# Side-chain swaps in a nanobody directed at a bacterial ATP synthase subunit

The site posed a problem of mixed chemistry: its strands displayed leucine, isoleucine and phenylalanine beside several lysines, with polar loop residues at the margins. A binder had to cover the nonpolar surface without leaving buried charges or backbone groups unpartnered. The target was a bacterial ATP synthase F1 complex delta/epsilon subunit N-terminal domain-containing protein, and the binder was a 126-residue nanobody.

Target sequence: MFGNGKNDSKVESFQLKILSPDKKYFDGEAISVSATNQHGPFDVLAEHTNFFSLLSSGVMVVKTSGGDLPIPMKTGIIKVANHQVIAFVNI

Starting nanobody: QVQLQESGGGLVQAGGSLRLSCAASGSTSGIFLTGWYRQAPGKEREFVAGIFDVGGTLYADSVKGRFTISRDNAKNTVYLQMNSLKPEDTAVYYCAVLYLDDSTNFGDIDPDFFYWGQGTQVTVSS

Folding the sequences together gives this model.
């Protein structure tokens, strides 16, 4: 739906929230988020379909227009729906 | 809002078993995750086990193989079967739920979306 046929639409973003029961680690627009599950590393982008996964311990990397933000985490989950992404870490 | 009632705690000797229950009442629609957490005196609260509305489970490494989480949907109750108990399992155990359904705007979610019970004491003697 978005973008012009003539111009590159290079930056699509999505709303991303990353939190634990105790604090909020990220709340804003992201270009991508990288994480790891039982099958290995994966990326979520703006056009990602609905998705749910348990997360392995590691570092989530949030790519934003202002740079990359690493977020160390242990147990966690990620859910993608309606162009929004939420992750619960250290649950 | 949801109300959570934990039960089943008590005093047990090492090697023994207990079964905790978390009965949910009130607004139970939209519960995405029900989890058990525990807190020993002077320590931070830690995750123990969780069960998702879609049926998946998640366990802390310290309890894998000894604890089992399950759910009885007819009773709106989540259970934690604790076998092979050790003195280091001594803690107050809390049930908590997280609401998340298809109508939830993720922008509205914050840590206060976790709703907590009052806790039940588990004491494991050596």
């Amino acid at each position: 739906m978005f973008g012009n046929g003539k111009n590159d639409s290079k930056v699509e973003s999505f709303q991303l929230k990353i939190l634990s029961p105790d604090k909020k680690y990220f709340d804003g627009e992201a270009i991508s988020v990288s994480a790891t599950n039982q099958h290995g590393p994966f990326d979520v982008l703006a056009e990602h379909t609905n998705f749910f996964s348990l997360l392995s311990s590691g570092v989530m990397v949030v790519k934003t227009s202002g740079g990359d933000l690493p977020i160390p985490m242990k147990t966690g989950i990620i859910k993608v729906a309606n162009h929004q992404v939420i992750a619960f870490v250290n649950i | 809002q949801v109300q959570l009632q934990e039960s089943g705690g008590g005093l047990v000797q090492a090697g023994g078993s207990l079964r905790l229950s978390c009965a949910a009442s009130g607004s139970t629609s939209g519960i995405f995750l029900t989890g058990w957490y525990r807190q020993a005196p002077g320590k931070e609260r830690e995750f123990v086990a969780g069960i998702f509305d879609v049926g998946g489970t998640l366990y802390a490494d310290s309890v894998k193989g000894r604890f089992t989480i399950s759910r009885d949907n007819a009773k709106n109750t989540v259970y934690l079967q604790m076998n092979s108990l050790k003195p280091e399992d001594t803690a107050v155990y809390y049930c908590a739920v997280l609401y998340l359904d298809d109508s939830t705007n993720f922008g509205d979610i914050d840590p206060d979306f976790f709703y907590w019970g009052q806790g039940t004491q588990v004491t494991v003697s050596s």

All structures were computed, and every effect reflects a model's assessment of the interface rather than a measurement. Each trial altered the best design so far, called the incumbent. Residues are numbered sequentially along each chain, not by an antibody scheme, and swaps always refer to the binder, whose binding loops are CDR1, CDR2 and CDR3.

Trial 1. I109F+F114V probably made a much worse binder. In the starting CDR3, I109 lay against target I86 and F88 and hydrogen-bonded through its backbone to target K17, while binder F114 covered target P21 and F88. The variant could not be placed reliably. Enlarging one side chain while shrinking the other may have spoiled the fit around target F88, but neither swap was tested alone.

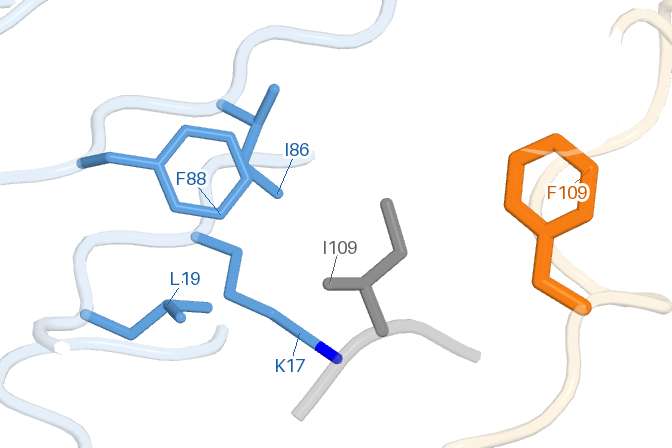
I109F overlaid on the earlier pose, with the old side chain in gray, the new one in orange, and target K17, L19, I86 and F88 in blue. Here and below, any dashes link polar atoms that lie close in one sampled model; only those that persist from model to model count as bonds in the text.

Trial 2. Under F52R+D108G, predicted affinity for the target went down. Binder F52, in CDR2, had rested on a nonpolar patch formed by target F52, L54 and I77, whereas binder D108 only grazed target K17. No dependable binding mode emerged. A charged arginine would suit that patch poorly, although the glycine might also have loosened CDR3.

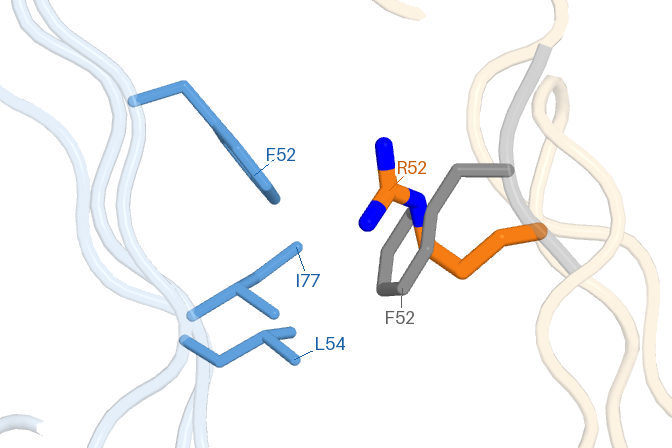
Binder swap F52R beside target F52, L54 and I77.

Trial 3. The model estimated that L33S diminished binding. L33, in CDR1, had made only marginal contact with target I91, yet the serine variant had no well-defined position on the target. So small a contact did not explain the loss; the leucine may have supported neighboring binder side chains.

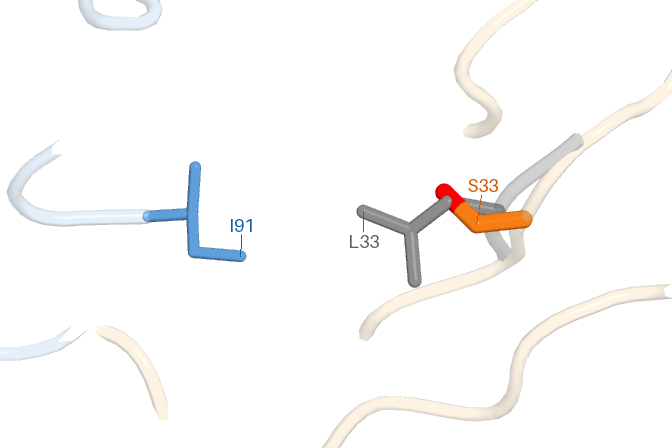
L33S superimposed on the earlier pose, near target I91.

Trial 4. For F106N, the computed result was a loss of binding relative to the incumbent. F106, in CDR3, had packed against target K79, Q84, V85 and I86, and its backbone had hydrogen-bonded to target K17 and Q84. The variant's placement was uncertain. Asparagine retains the same backbone groups, which suggests that the ring's packing helped hold this stretch of loop in place.

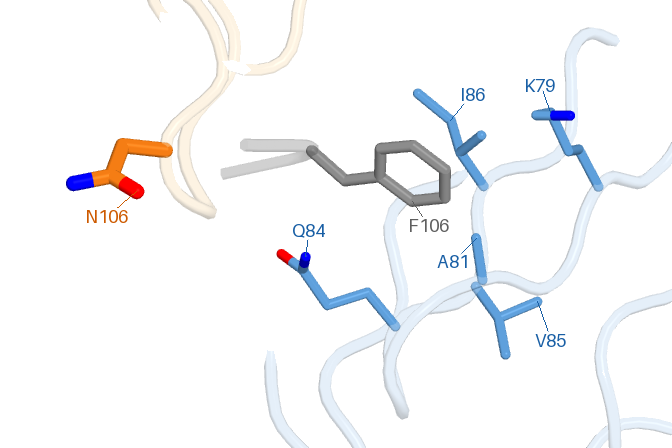
F106N laid onto the earlier pose, with target K79, A81, Q84, V85 and I86.

Trial 5. With F106Y, predicted binding improved, and the variant became the incumbent. Tyrosine kept the backbone hydrogen bonds and the packing against target Q84, V85 and I86, though not K79. Framework residue F47 also gained contact with target T75. A hydroxyl may suit the partly polar surroundings of this ring, but it formed no identified hydrogen bond that would explain the gain.

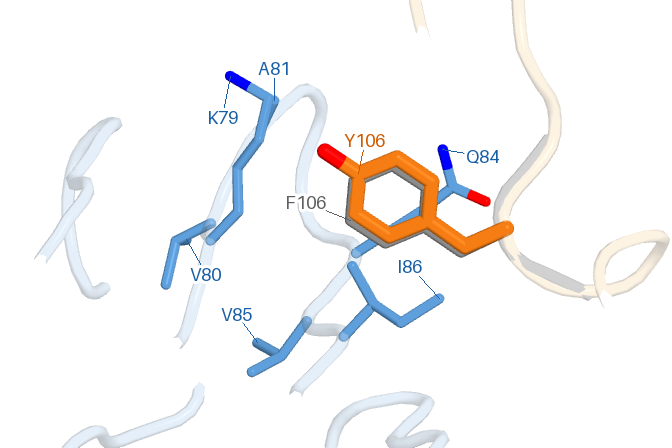
F106Y among target K79, V80, A81, Q84, V85 and I86.

Trial 6. In terms of modelled binding, Y106W was a step backward from the incumbent. Tryptophan touched target K79 and I86 but gave up the backbone hydrogen bonds to K17 and Q84 and the packing against Q84 and V85. Binder F47 also lost target T75, and binder L100 lost target K79. The larger ring probably could not fit without displacing the loop backbone.

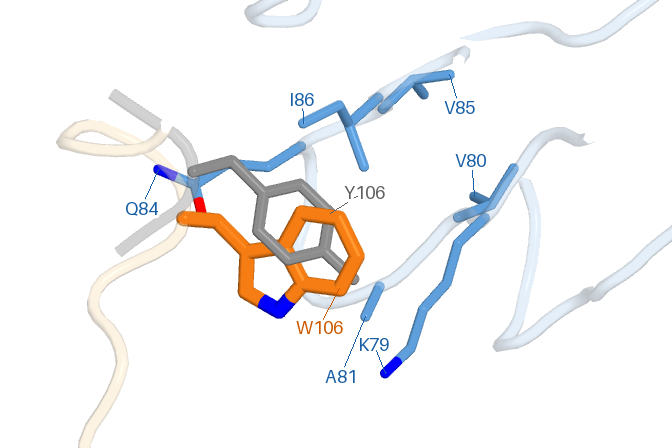
Y106W with target K79, V80, A81, Q84, V85 and I86.

Trial 7. Y106F+D108E probably made a worse binder. The restored phenylalanine met target Q84 and I86 without the backbone hydrogen bonds, and binder E108 remained as peripheral as the aspartate. Binder G107 and I109 also lost their backbone bonds to target K17, and new contacts from binder F113 to target L19, I86 and F88 did not compensate. Because phenylalanine had supported all those bonds in the starting design, the glutamate may have disturbed the loop.

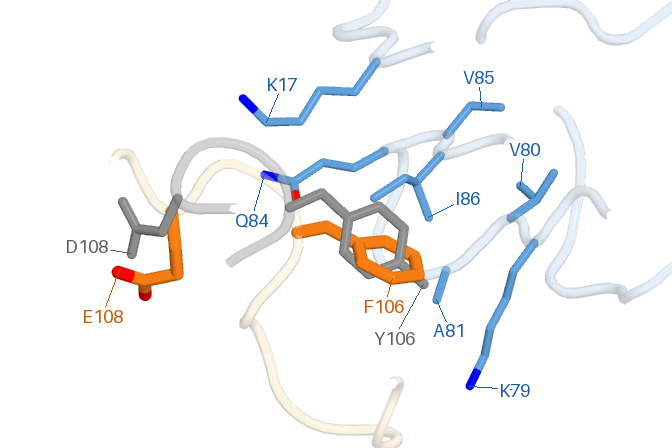
Y106F+D108E near target K17, K79, Q84, V85 and I86.

Trial 8. Under Y106P, predicted affinity fell sharply. Tyrosine had engaged the target through both its ring and its backbone, and without it no reliable complex was obtained. Proline lacks the aromatic surface, has no amide hydrogen and restricts backbone geometry, any of which could have upset the arrangement at target K17 and Q84.

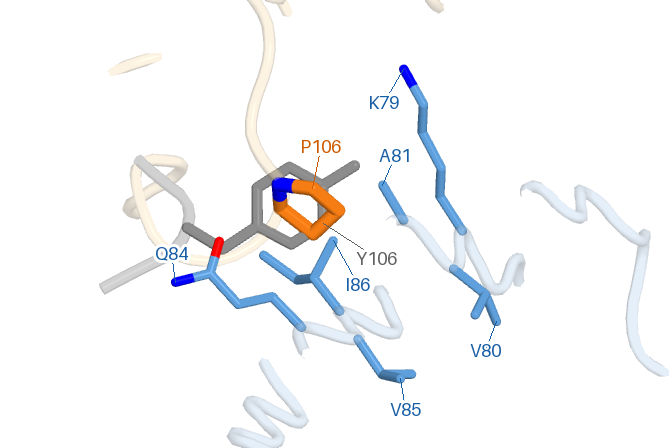
Y106P beside target K79, V80, A81, Q84, V85 and I86.

Trial 9. The model estimated that L100Y greatly diminished binding. In the incumbent, this CDR3 leucine lay against target K79, whose long hydrocarbon stem can serve as a packing surface. The variant found no convincing pose, so crowding by the longer, rigid tyrosine was only a plausible explanation.

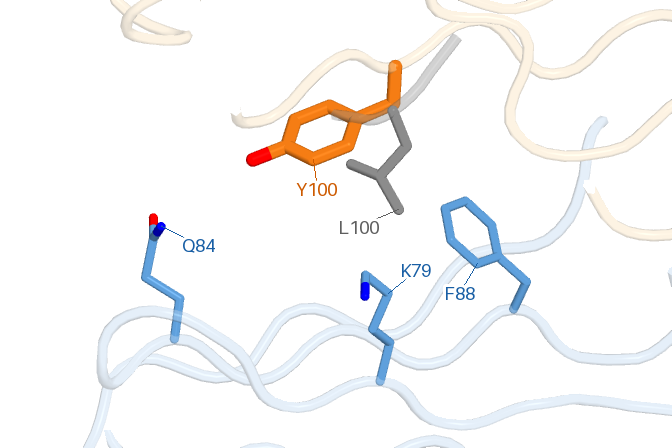
L100Y overlaid on the earlier pose, with target K79, Q84 and F88.

Trial 10. For L58N, the computed result was a large gain in binding, and the swap was carried forward alongside F106Y. The CDR2 leucine had simply rested against target I91. Asparagine instead packed against target T75 and hydrogen-bonded to the backbone of target G76 and I91. Elsewhere, binder L33 settled against target I91, binder F47 reached target N90, and binder Y37 bonded to the N90 backbone. The short amide apparently satisfied backbone groups for which leucine offered no partner.

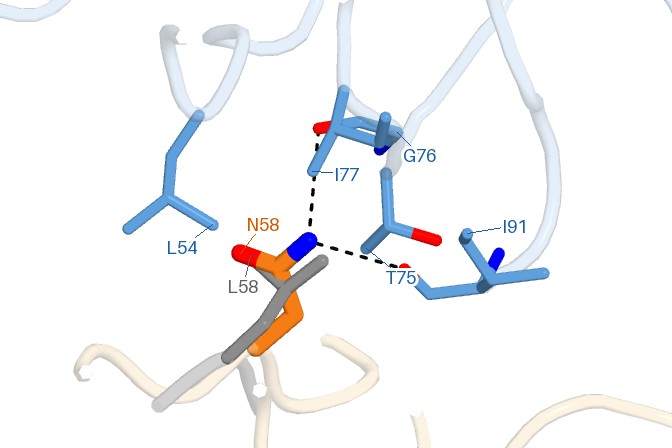
L58N among target L54, T75, G76, I77 and I91.

Trial 11. With D108Q, predicted binding suffered badly. Both side chains only brushed target K17, so direct contacts did not explain the loss. Binder Y37 lost its hydrogen bond to target N90, and binder F47 left target T75 and N90. New contacts, including a salt bridge from binder D110 to target K24, did not offset this. Aspartate may have helped shape CDR3 or complemented the nearby lysines.

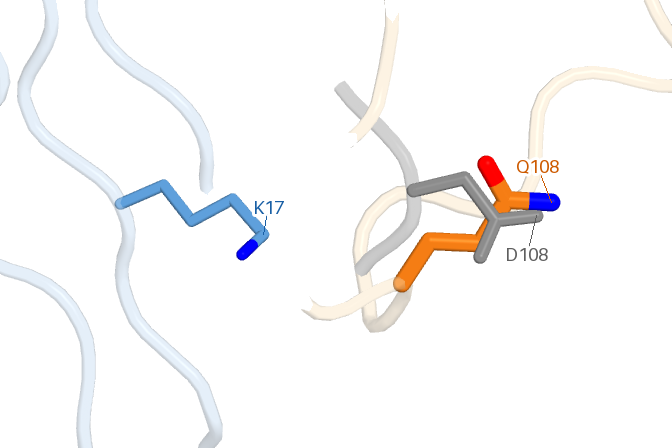
D108Q next to target K17.

Trial 12. In terms of modelled binding, G56A+D110N was a long step backward. Binder G56 and D110 had been at the fringe of target L54 and L19, respectively, and neither replacement held a consistent contact. Binder Y37 lost its bond to target N90, and binder I109 left target F88. Reduced CDR2 flexibility or the removal of a negative charge could have been responsible; the pair did not distinguish them.

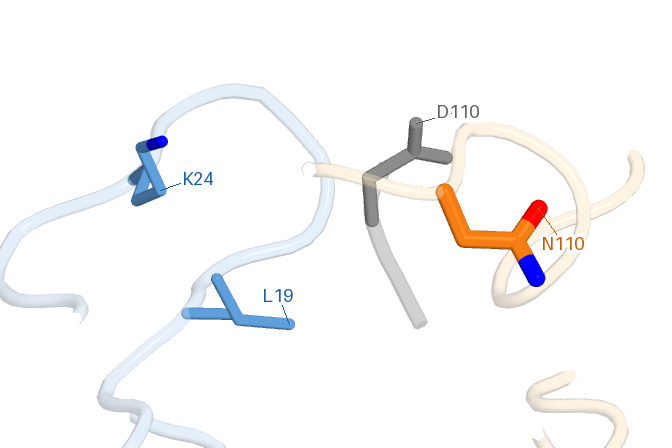
D110N with target L19 and K24.

Trial 13. N105S+Y106Q probably made a much worse binder. Binder N105 had only skimmed target Q84, whereas Y106 had supplied extensive packing and backbone hydrogen bonds. Neither new residue stayed on the target, and the nanobody shifted, forming a salt bridge from its D102 to target K79 while losing contacts with target F52, T75 and N90. Removal of the ring was the likelier cause, given trials 4 and 8, although it was not isolated here.

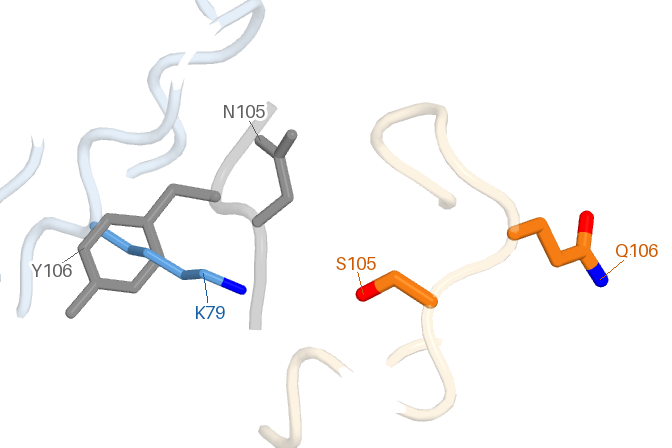
N105S+Y106Q near target K79, with the old binder laid onto the new pose.

Trial 14. Under Y59L, predicted affinity held about steady, and the incumbent was retained. Tyrosine and leucine at this CDR2 position both made only glancing contact with target T75. Binder Y106 lost a contact with target K79 that it had regained in the incumbent, at no evident cost. The ring at position 59 therefore appeared dispensable.

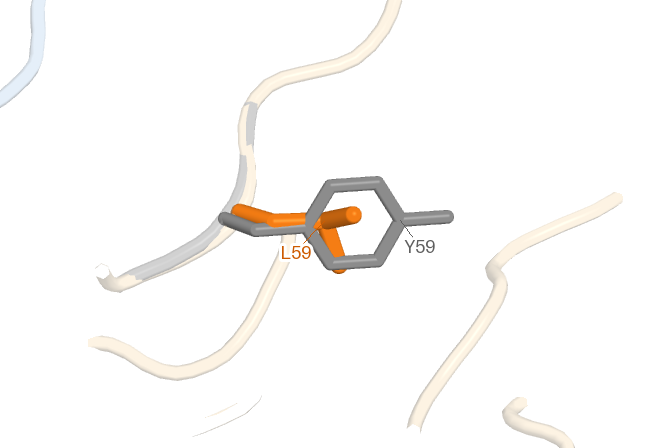
Y59L, with no target residue near enough to be drawn.

Trial 15. The model estimated that V54P+Y59N boosted binding, and both swaps entered the incumbent. Proline lay against target F52 as valine had, and asparagine remained at the edge of target T75. Binder L33 and L100 gained contact with target F88 as binder I109 lost it; binder F52 left target L54, and binder Y106 left target K79. These exchanges did not clearly explain the gain. Proline may have stiffened CDR2 in a useful shape, but neither swap could be credited alone.

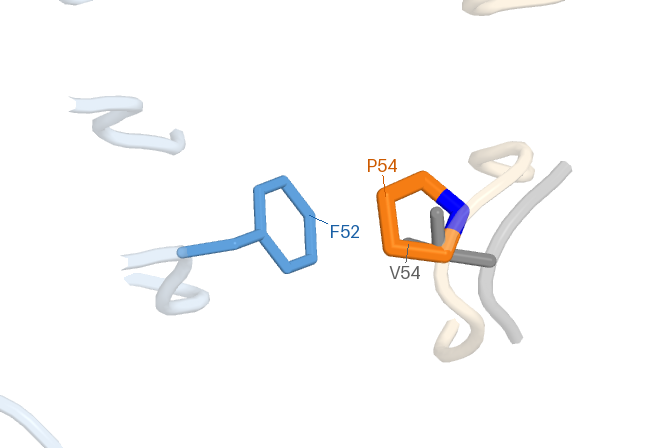
V54P against target F52.

Trial 16. For F32D, the computed result was a loss of binding relative to the incumbent. The CDR1 phenylalanine had spanned target F52, I77 and K79, while aspartate made no lasting contact, even with the lysine. Binder L100 also lost target K79, although binder L33 and F52 picked up target I77 and L54, respectively. This patch seemed to favor nonpolar coverage over a complementary charge.

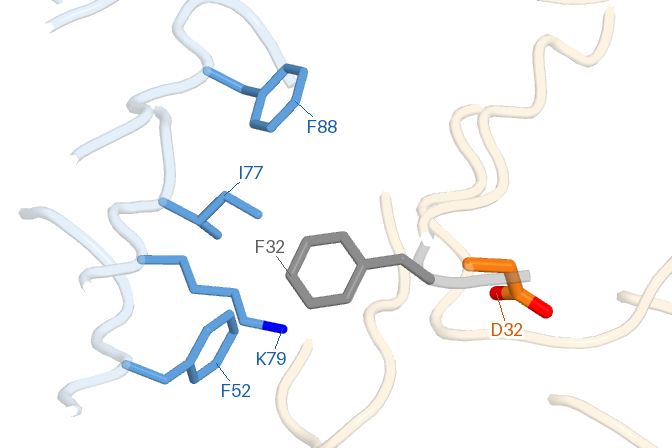
F32D with target F52, I77, K79 and F88.

Trial 17. With N58K, predicted binding suffered severely. Lysine hydrogen-bonded to the backbone of target L55, abandoning asparagine's bonds to target G76 and I91 and its packing against T75. Binder L33 lost target F88 and I91, and binder Y37 lost its bond to target N90. Together with the leucine comparison, this suggested that the position needed a short side chain able to both donate and accept hydrogen bonds, and that polarity alone was insufficient.

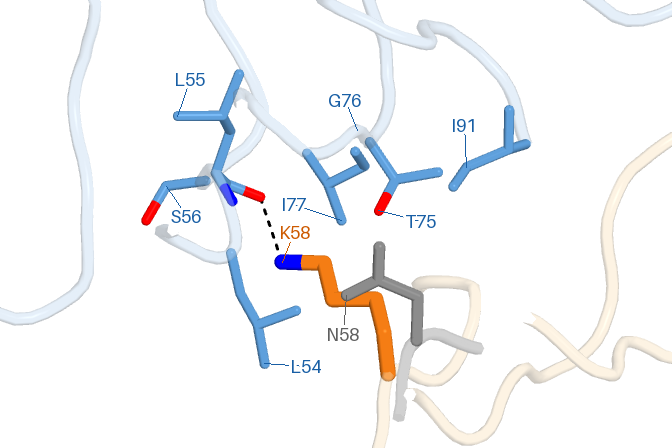
N58K among target L55, T75, G76, I77 and I91.

The best design overall came from trial 15. It carried V54P+L58N+Y59N+F106Y, had a confidently modelled interface, and was predicted to bind far better than the starting nanobody.

Final sequence: QVQLQESGGGLVQAGGSLRLSCAASGSTSGIFLTGWYRQAPGKEREFVAGIFDPGGTNNADSVKGRFTISRDNAKNTVYLQMNSLKPEDTAVYYCAVLYLDDSTNYGDIDPDFFYWGQGTQVTVSS

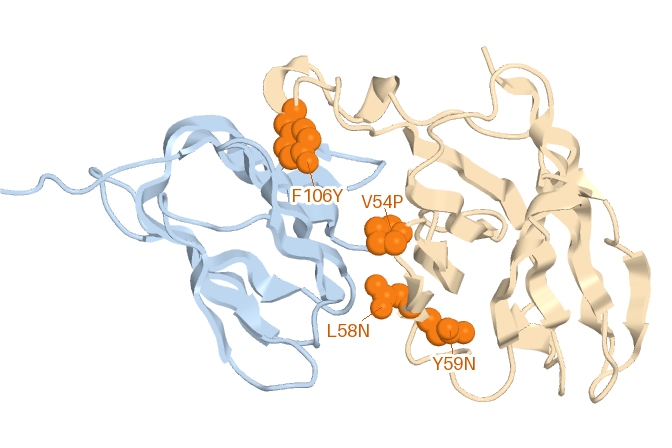
The final complex, with the target in pale blue, the binder in pale orange, and side chains that differ from the start as orange spheres.

Against this target, the predictions favored a closely fitted nonpolar center bordered by hydrogen bonds involving backbone groups. Aromatic binder residues F32 and F52 covered target F52 and I77, while binder L33, L98, L100 and F114 surrounded target F88, and binder I109 met target L19 and I86. On one side, asparagine at binder position 58 bonded to the backbone of target G76 and I91, with framework Y37 and F47 engaging target N90. On the other, position 106 favored a single aromatic ring, preferably tyrosine, with the CDR3 backbone bonded to target K17 and Q84. Proline at 54 and asparagine at 59 were favored as a pair.

The predictions disfavored charge on the nonpolar patch, serine at binder position 33, tyrosine at 100, lysine at 58, and tryptophan or the nonaromatic residues tried at 106. Every variant that altered binder D108 or D110 also fared worse, although only D108Q was tested alone, so the predictions favored keeping these aspartates despite their scant contact with the target.